# Side-chain swaps in a nanobody against 2-iminobutanoate/2-iminopropanoate deaminase

Target, the deaminase from Micrococcales: MTQQPSFGTYSSARVASGIVFTSGKVGLTDDGVRPEAFADEVRAAIADLERTLVEHGASLASLVQVQCILSDMANFDEFNAVYTECIPAPVPPRFTHGGALVQNFRFEIVGIAEVESA

Starting nanobody: EVQLVESGGGVVQPGGSLRLSCAASGFSFSDYGTAWYRQAAGIERELIASIGPDGYAYYVDSVKGRFTISRDNSENTMYLQMNSLRAEDTGLYYCARRGPVYTGKYYWGQGTLVTVSS

Predicted structure:
């Protein structure tokens, strides 16, 4: 039925010295299902990153570094279109590479962000 | 508040050109990715072109080479130059900015109608 990430072996995020470090985020719908369309999988992963950052007092706008992993680099242009739609200025340093992902996910994202002052 | 106002739609013959404008208030195009969508009768809105905060432009295959997305940050206005128009380009054209990614929300204008007919 619904598969969930294992939280028993690692944290979704940690804060150290005002910096939020997240685990890898993969794209699942609210029902715990991998989207059929690749673009929707990317959006869902970025949405999970955003939720995690907000929970720790940060945001997509306070990202200072991002790592993106694609299971198939042929999807780079479509990934990049969704990424540029979702990530606001100031755009963070990013590196993107190819690699096999667990459970046949097509996209994973890791973020590092500053906690925002009130 | 975020507002988007489209203009420049009209009736044009096949092979003709139109330039659409989208004036924004409540945010700067230099801070957010934005896009043009098209809705033909009886069809869902479809992405046509997008432009990121750093100026990266993306086009769907059906308009690549014919349409150009651009912006003037000093006027806070985004444009869509449409050349070599075809009957299939007829529709209501919207400019859009994404809201918080986890909400799935977009900010839309009211749309501007483009009719390509002989």
């Amino acid at each position: 039925m619904t598969q969930q990430p294992s939280f028993g072996t690692y944290s979704s995020a940690r804060v150290a010295s005002g910096i939020v470090f997240t685990s890898g985020k993969v794209g699942l719908t609210d029902d715990g299902v991998r989207p059929e369309a690749f673009a929707d999988e990317v959006r869902a992963a970025i949405a999970d990153l955003e939720r995690t950052l907000v929970e720790h007092g940060a945001s997509l706008a306070s990202l200072v570094q991002v790592q993106c992993i694609l299971s198939d680099m042929a999807n780079f242009d479509e990934f990049n279109a969704v990424y540029t739609e979702c990530i606001p200025a100031p755009v963070p340093p990013r590196f993107t590479h190819g690699g096999a992902l667990v459970q046949n996910f097509r996209f994973e994202i890791v973020g590092i962000a500053e906690v925002e002052s009130a | 508040e975020v507002q988007l106002v489209e203009s420049g739609g009209g009736v044009v013959q096949p092979g003709g050109s139109l330039r659409l404008s989208c004036a924004a208030s409540g945010f700067s195009f230099s801070d957010y990715g934005t896009a043009w969508y098209r809705q033909a009768a009886g069809i869902e809105r479809e992405l046509i072109a997008s432009i990121g905060p750093d100026g990266y432009a993306y086009y769907v295959d059906s308009v690549k080479g014919r349409f150009t997305i651009s912006r003037d940050n000093s006027e806070n206005t985004m444009y869509l130059q449409m050349n070599s128009l075809r009957a299939e380009d007829t529709g209501l054209y919207y400019c859009a900015r994404r809201g918080p990614v986890y909400t799935g929300k977009y900010y839309w204008g009211q749309g501007t109608l483009v009719t390509v007919s002989s």

The site spans two target helices, one bearing R43, I46, A47 and E50, the other N80, A81, T84, E85 and C86, and the following loop around P88. Each chain is numbered sequentially, without an antibody scheme, and all swaps are in the binder. Structures and binding effects alike are computed, not measured.

## Contacts across the helices and loop

Trial 1 makes Y56T+R98I+Y102G+Y106D. In CDR2, Y56 rests on target N80 and T84; in CDR3, R98 forms a salt bridge and Y106 a hydrogen bond with target E85, while Y102 covers target A47 and E50. The variant is predicted to bind far worse than the start. No reliable pose emerges, possibly because E85 loses partners and gains an acidic neighbour.

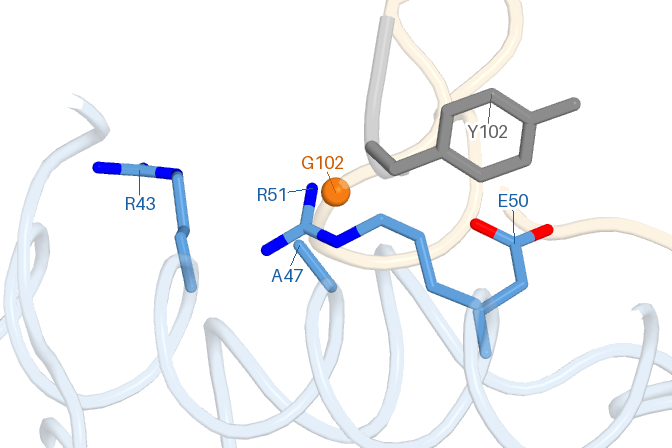
Y102G overlaid on the starting pose near target A47 and E50, with the old side chain gray, the new orange and target residues blue. The close-ups each come from a single predicted structure, whose polar contacts are dashed; the text goes by what most predictions agree on, which may be fewer bonds.

Trial 2, Y56G+Y58E, replaces the CDR2 tyrosines lying against target N80, T84 and A81. The pair sharply reduces predicted binding and leaves the pose uncertain. Removing both rings probably uncovers this stretch of helix.

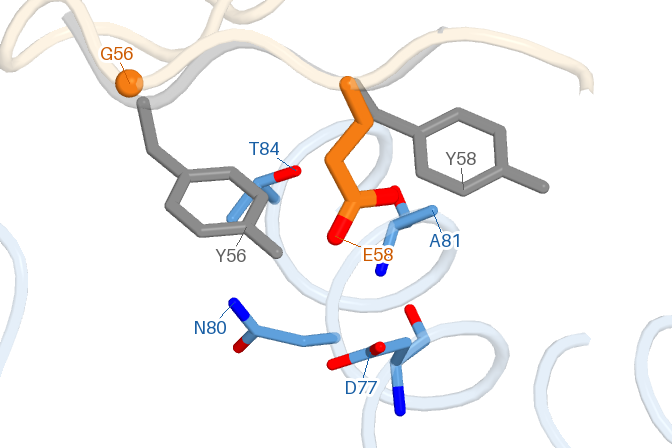
Y56G+Y58E overlaid on the starting pose near target N80, A81 and T84.

Trial 3, P53W+R98N, changes the CDR2 proline against target P88 and the arginine paired with target E85. It renders the binder far less potent in the model, with no dependable placement. Tryptophan may crowd the loop, and asparagine lacks arginine's reach and charge.

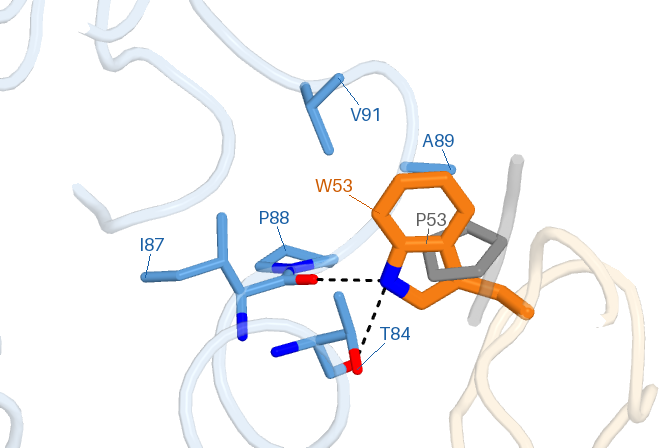
P53W beside target P88, A89 and V91.

Trial 4, P53H+V101H, alters the same proline and the CDR3 valine nestled among target I46, A47, E50 and C86. The variant is expected to bind far worse. Its contacts are unresolved, but a larger, polar histidine plausibly fits poorly in the mostly nonpolar niche between the helices.

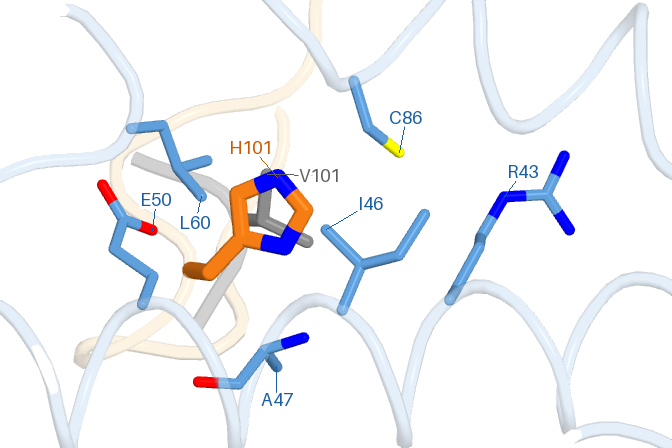
V101H among target I46, A47, E50 and C86.

Trial 5 makes D31F+Y102W. D31 in CDR1 forms a backbone-to-backbone hydrogen bond with target A89, and Y102 lies over target A47 and E50, bonding to E50 through its backbone. The pair leaves predicted binding about unchanged, so the start remains the running best. Both new residues keep these contacts, probably because backbone bonds and aromatic packing survive the swaps. Elsewhere, binder Y37 gains bonds to target R43 and E85 and binder A35 meets E85, while the Y56 contacts and R98 salt bridge disappear.

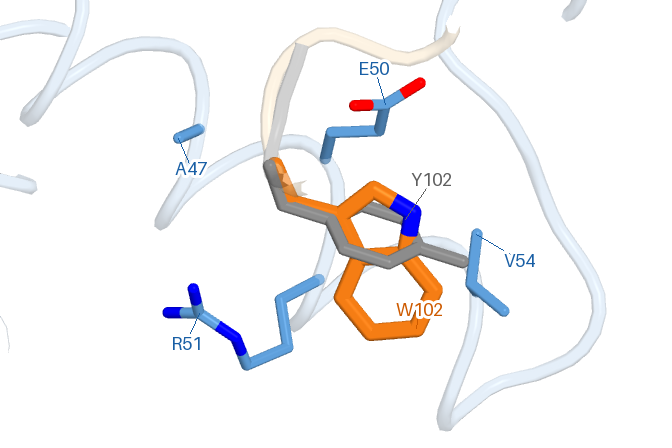
Y102W beside target A47, E50 and R51.

Trial 6, P53V+Y56T+Y58V+V101T, changes CDR2 contacts with target P88, N80, T84 and A81, plus the valine between the helices. It renders the binder far less potent by prediction, and no clear pose results. Short, branched side chains may cover the helix poorly, and threonine brings a hydroxyl into the niche.

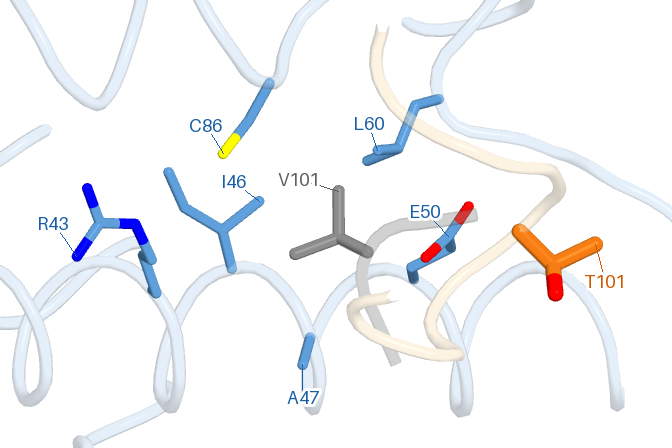
V101T overlaid on the starting pose near target I46, A47 and C86.

## The A81–E85 face and its surroundings

Trial 7 makes A35S+Y58F. A35 in CDR1 has no steady target contact, and Y58 touches target A81. The variant is predicted to bind better and becomes the running best. S35 hydrogen-bonds to target E85, and F58 spreads over target N80, A81 and T84. Framework Y37 bonds to target R43 and E85, while the Y56 contacts and R98 salt bridge are lost. A similar rearrangement brings no gain in trial 5, so the serine bond or broader ring contact may be responsible, though neither swap is isolated.

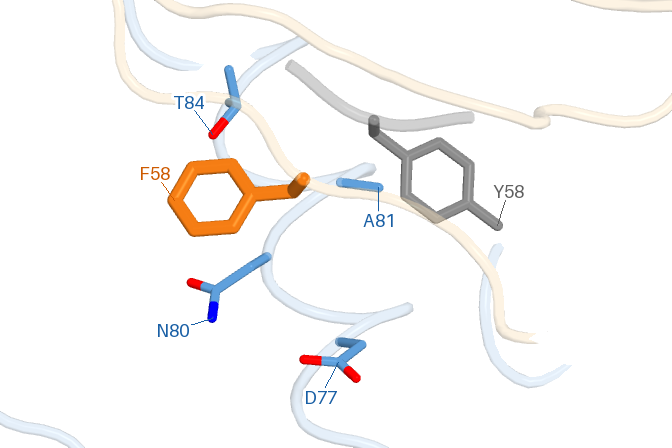
Y58F beside target N80, A81 and T84.

Trial 8 makes S50H+F58N+V101F+Y106K. S50 in CDR2 bonds to the backbone of target A81, F58 covers the same helix, V101 fills the niche, and Y106 now bonds to target R43 and E85. The set greatly reduces computed binding and gives no trustworthy pose. Histidine and phenylalanine may overfill tight spaces, and lysine may repel R43.

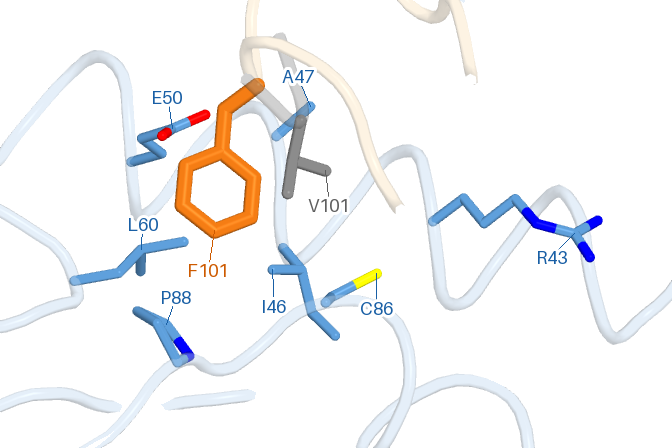
V101F overlaid on the running best's pose near target I46, A47 and C86.

Trial 9 makes P53F+R98E+P100R+Y102R. P53 now meets target A89 and V91, R98 touches target E85, P100 in CDR3 grazes target E50, and Y102 covers target A47 and E50. The swaps render the modelled binder far less potent. Its placement is uncertain; a glutamate facing E85 is one likely liability.

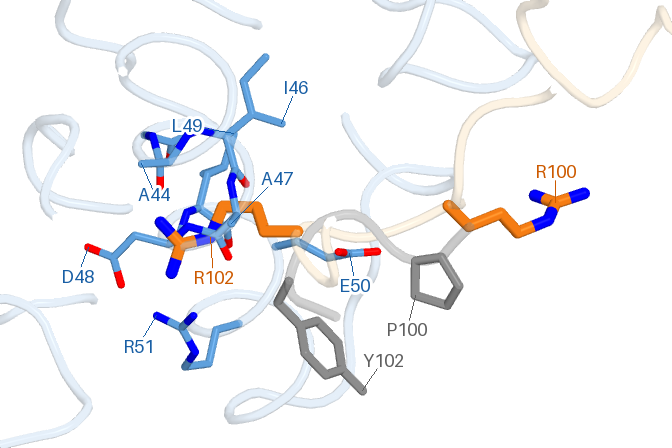
Y102R+P100R overlaid on the running best's pose near target A47, E50 and R51.

Trial 10, Y32S+P100A, replaces a CDR1 tyrosine against target P88 and the proline grazing target E50. The variant is expected to bind better and is carried forward. Both new residues keep the old contacts, and binder R98 regains contact with target C86. These small differences do not clearly explain the gain.

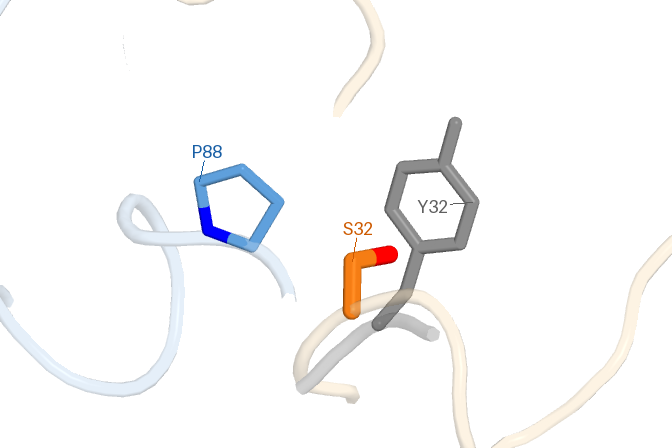
Y32S beside target P88.

## The niche between the helices and the CDR2 flank

Trial 11 makes S35G+I51V+V101T+Y106P. S35 and Y106 bond to target E85, I51 in CDR2 brushes target T84, and V101 occupies the niche. The combination sharply reduces predicted binding, with no settled pose. Glycine removes the serine's hydroxyl, threonine makes the niche more polar, and proline may distort CDR3.

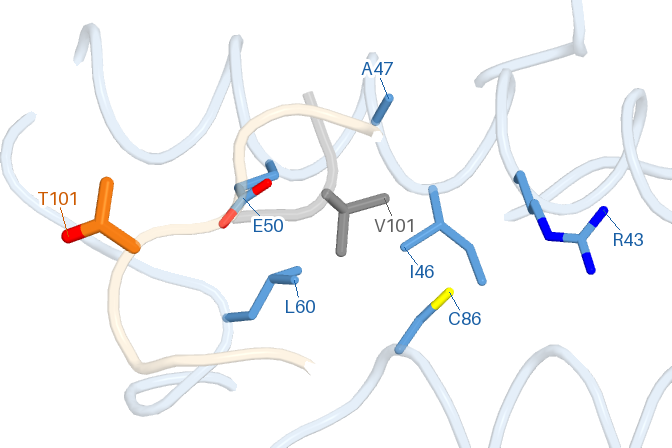
V101T overlaid on the running best's pose near target I46, A47 and C86.

Trial 12 makes D31E+S50N+Y59S+Y106T. D31 bonds to target A89, S50 sits against target A81 and T84, Y59 in CDR2 skims target D77, and Y106 bonds to target R43 and E85. This renders the binder far less potent in the calculation. No contacts can be assigned, but asparagine may be too large for serine's place against the helix.

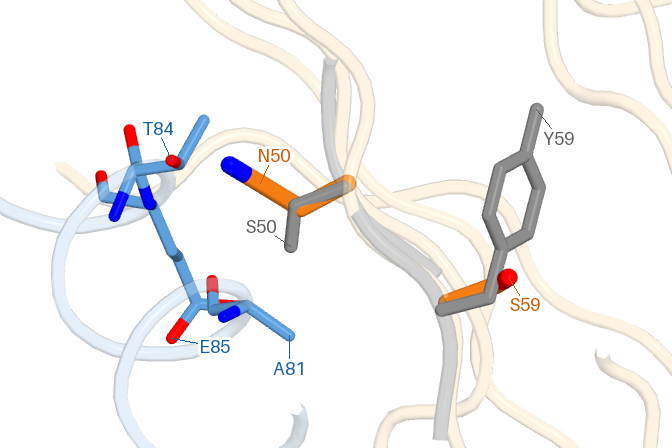
S50N+Y59S overlaid on the running best's pose near target A81, T84 and E85.

Trial 13, S50H+V101I, enlarges the serine against target A81 and the valine against target I46 and C86. The variant is predicted to bind far worse and has no reliable pose. Isoleucine preserves hydrophobicity, so crowding at either position or both is the likelier cause.

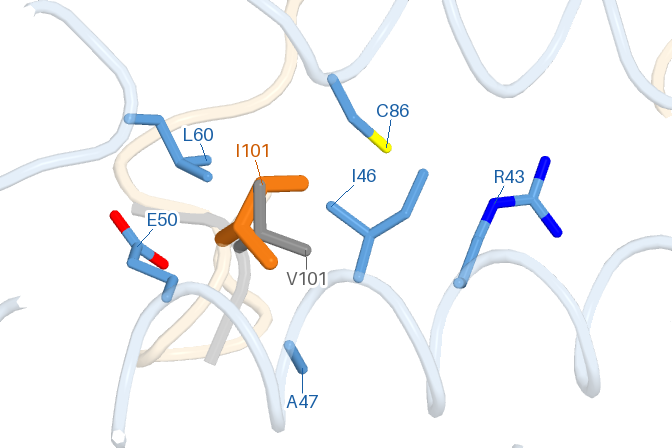
V101I among target I46, A47, E50 and C86.

Trial 14, D31L+V101W, changes the backbone partner of target A89 and the valine in the niche. The pair strongly reduces modelled binding, leaving the interface undefined. Since position 31 accepts phenylalanine in trial 5, suspicion falls mainly on the bulky tryptophan.

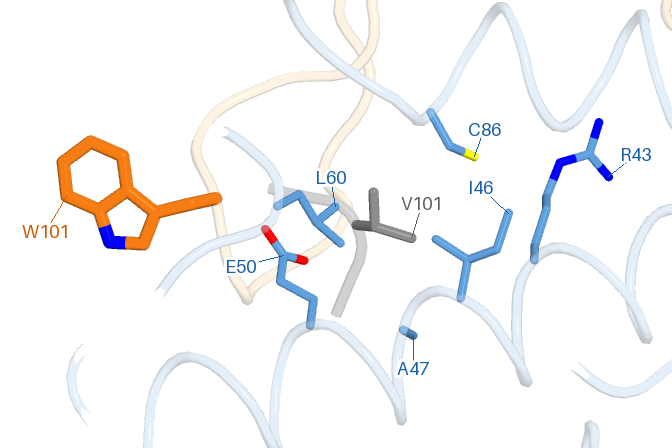
V101W overlaid on the running best's pose near target I46, A47 and C86.

Trial 15 makes S35H+D54Q+Y59R+V101W. S35 bonds to target E85, CDR2 residues D54 and Y59 lightly touch target V91 and D77, and V101 sits between the helices. The set is predicted to render the binder far less potent, and its pose is unclear. Tryptophan may again overfill the niche, and histidine may crowd E85.

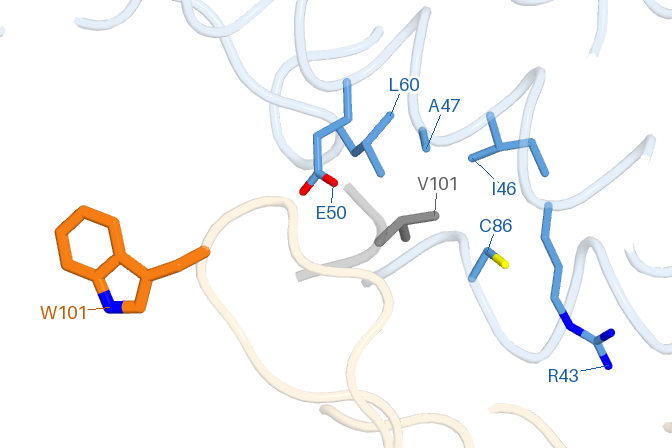
V101W overlaid on the running best's pose near target I46, E50 and C86.

## The aromatic contacts and the partners of E85

Trial 16, S32Y+F58Y+A100P+Y106M, restores three starting residues at positions facing target P88, the A81 helix and E50, and replaces the tyrosine bonded to target R43 and E85. The variant is computed to bind better and becomes the running best. The restored residues keep their positions' contacts, while M106 only grazes E85. Binder R98 recovers its salt bridge, S35 settles against E85, and P53 regains target P88. Methionine may leave the other E85 partners more room, but the reversions prevent crediting it alone.

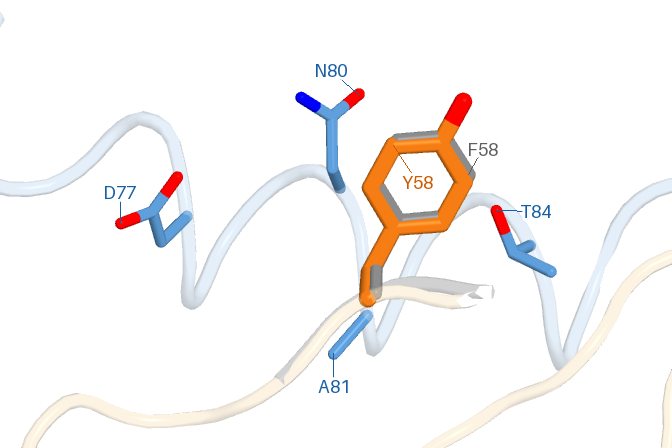
F58Y beside target N80, A81 and T84.

Trial 17 makes D31L+Y58F+R98D+Y102W. D31 bonds to target A89, Y58 covers target N80, A81 and T84, R98 pairs with target E85, and Y102 lies across target A47, E50 and R51. The swaps greatly reduce predicted binding and yield no dependable pose. Y58F and Y102W are tolerated in earlier combinations, which points to the charge reversal beside E85.

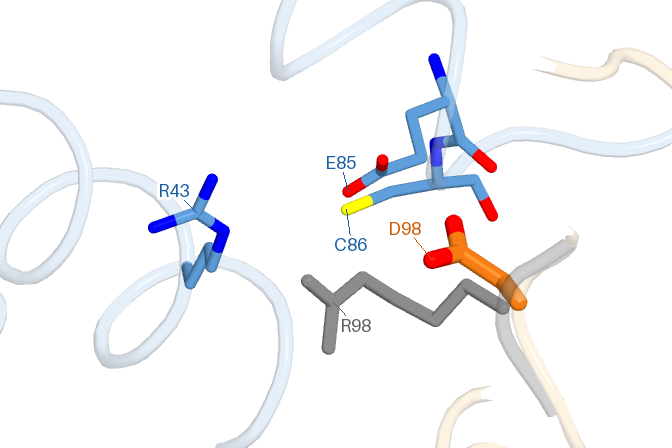
R98D overlaid on the running best's pose near target R43, E85 and C86.

## The whole interface

The best design comes from trial 16. It differs from the start only by A35S+Y106M and is predicted to bind far better, with a confidently modelled interface.

Final nanobody: EVQLVESGGGVVQPGGSLRLSCAASGFSFSDYGTSWYRQAAGIERELIASIGPDGYAYYVDSVKGRFTISRDNSENTMYLQMNSLRAEDTGLYYCARRGPVYTGKMYWGQGTLVTVSS

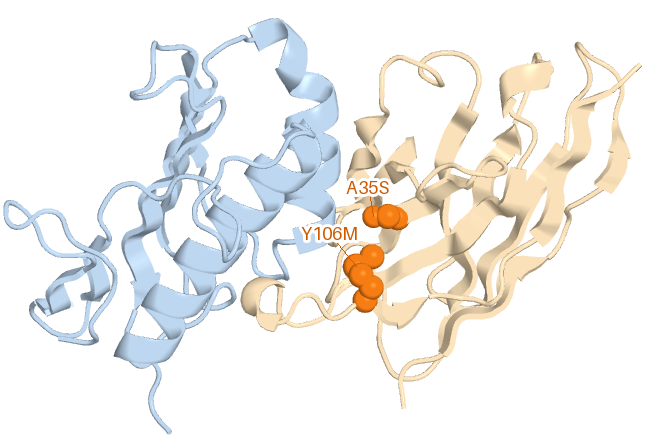
The final complex, with the target pale blue, the binder pale orange and the A35S+Y106M side chains as orange spheres.

The predictions favor a binder that surrounds target E85 with polar partners: a small hydroxyl at 35, tyrosine at 37 and arginine at 98. Position 106 need not join these bonds, although methionine is the only replacement seen in an improved design. They also favor compact residues at close contacts, with V101 between the helices, S50 against target A81 and P53 on the loop.

Aromatic rings suit binder positions 58 and 102 on the helix surfaces, while 31 acts through its backbone and 32 accepts tyrosine or serine. In the framework, L47 covers target A81 and V82, and K64 pairs with target D77.

The predictions disfavor bulk or polarity at 101, larger residues at 50, replacing P53, stripping the CDR2 rings and losing the positive charge at 98. Because every trial combines swaps, each of these preferences remains an inference.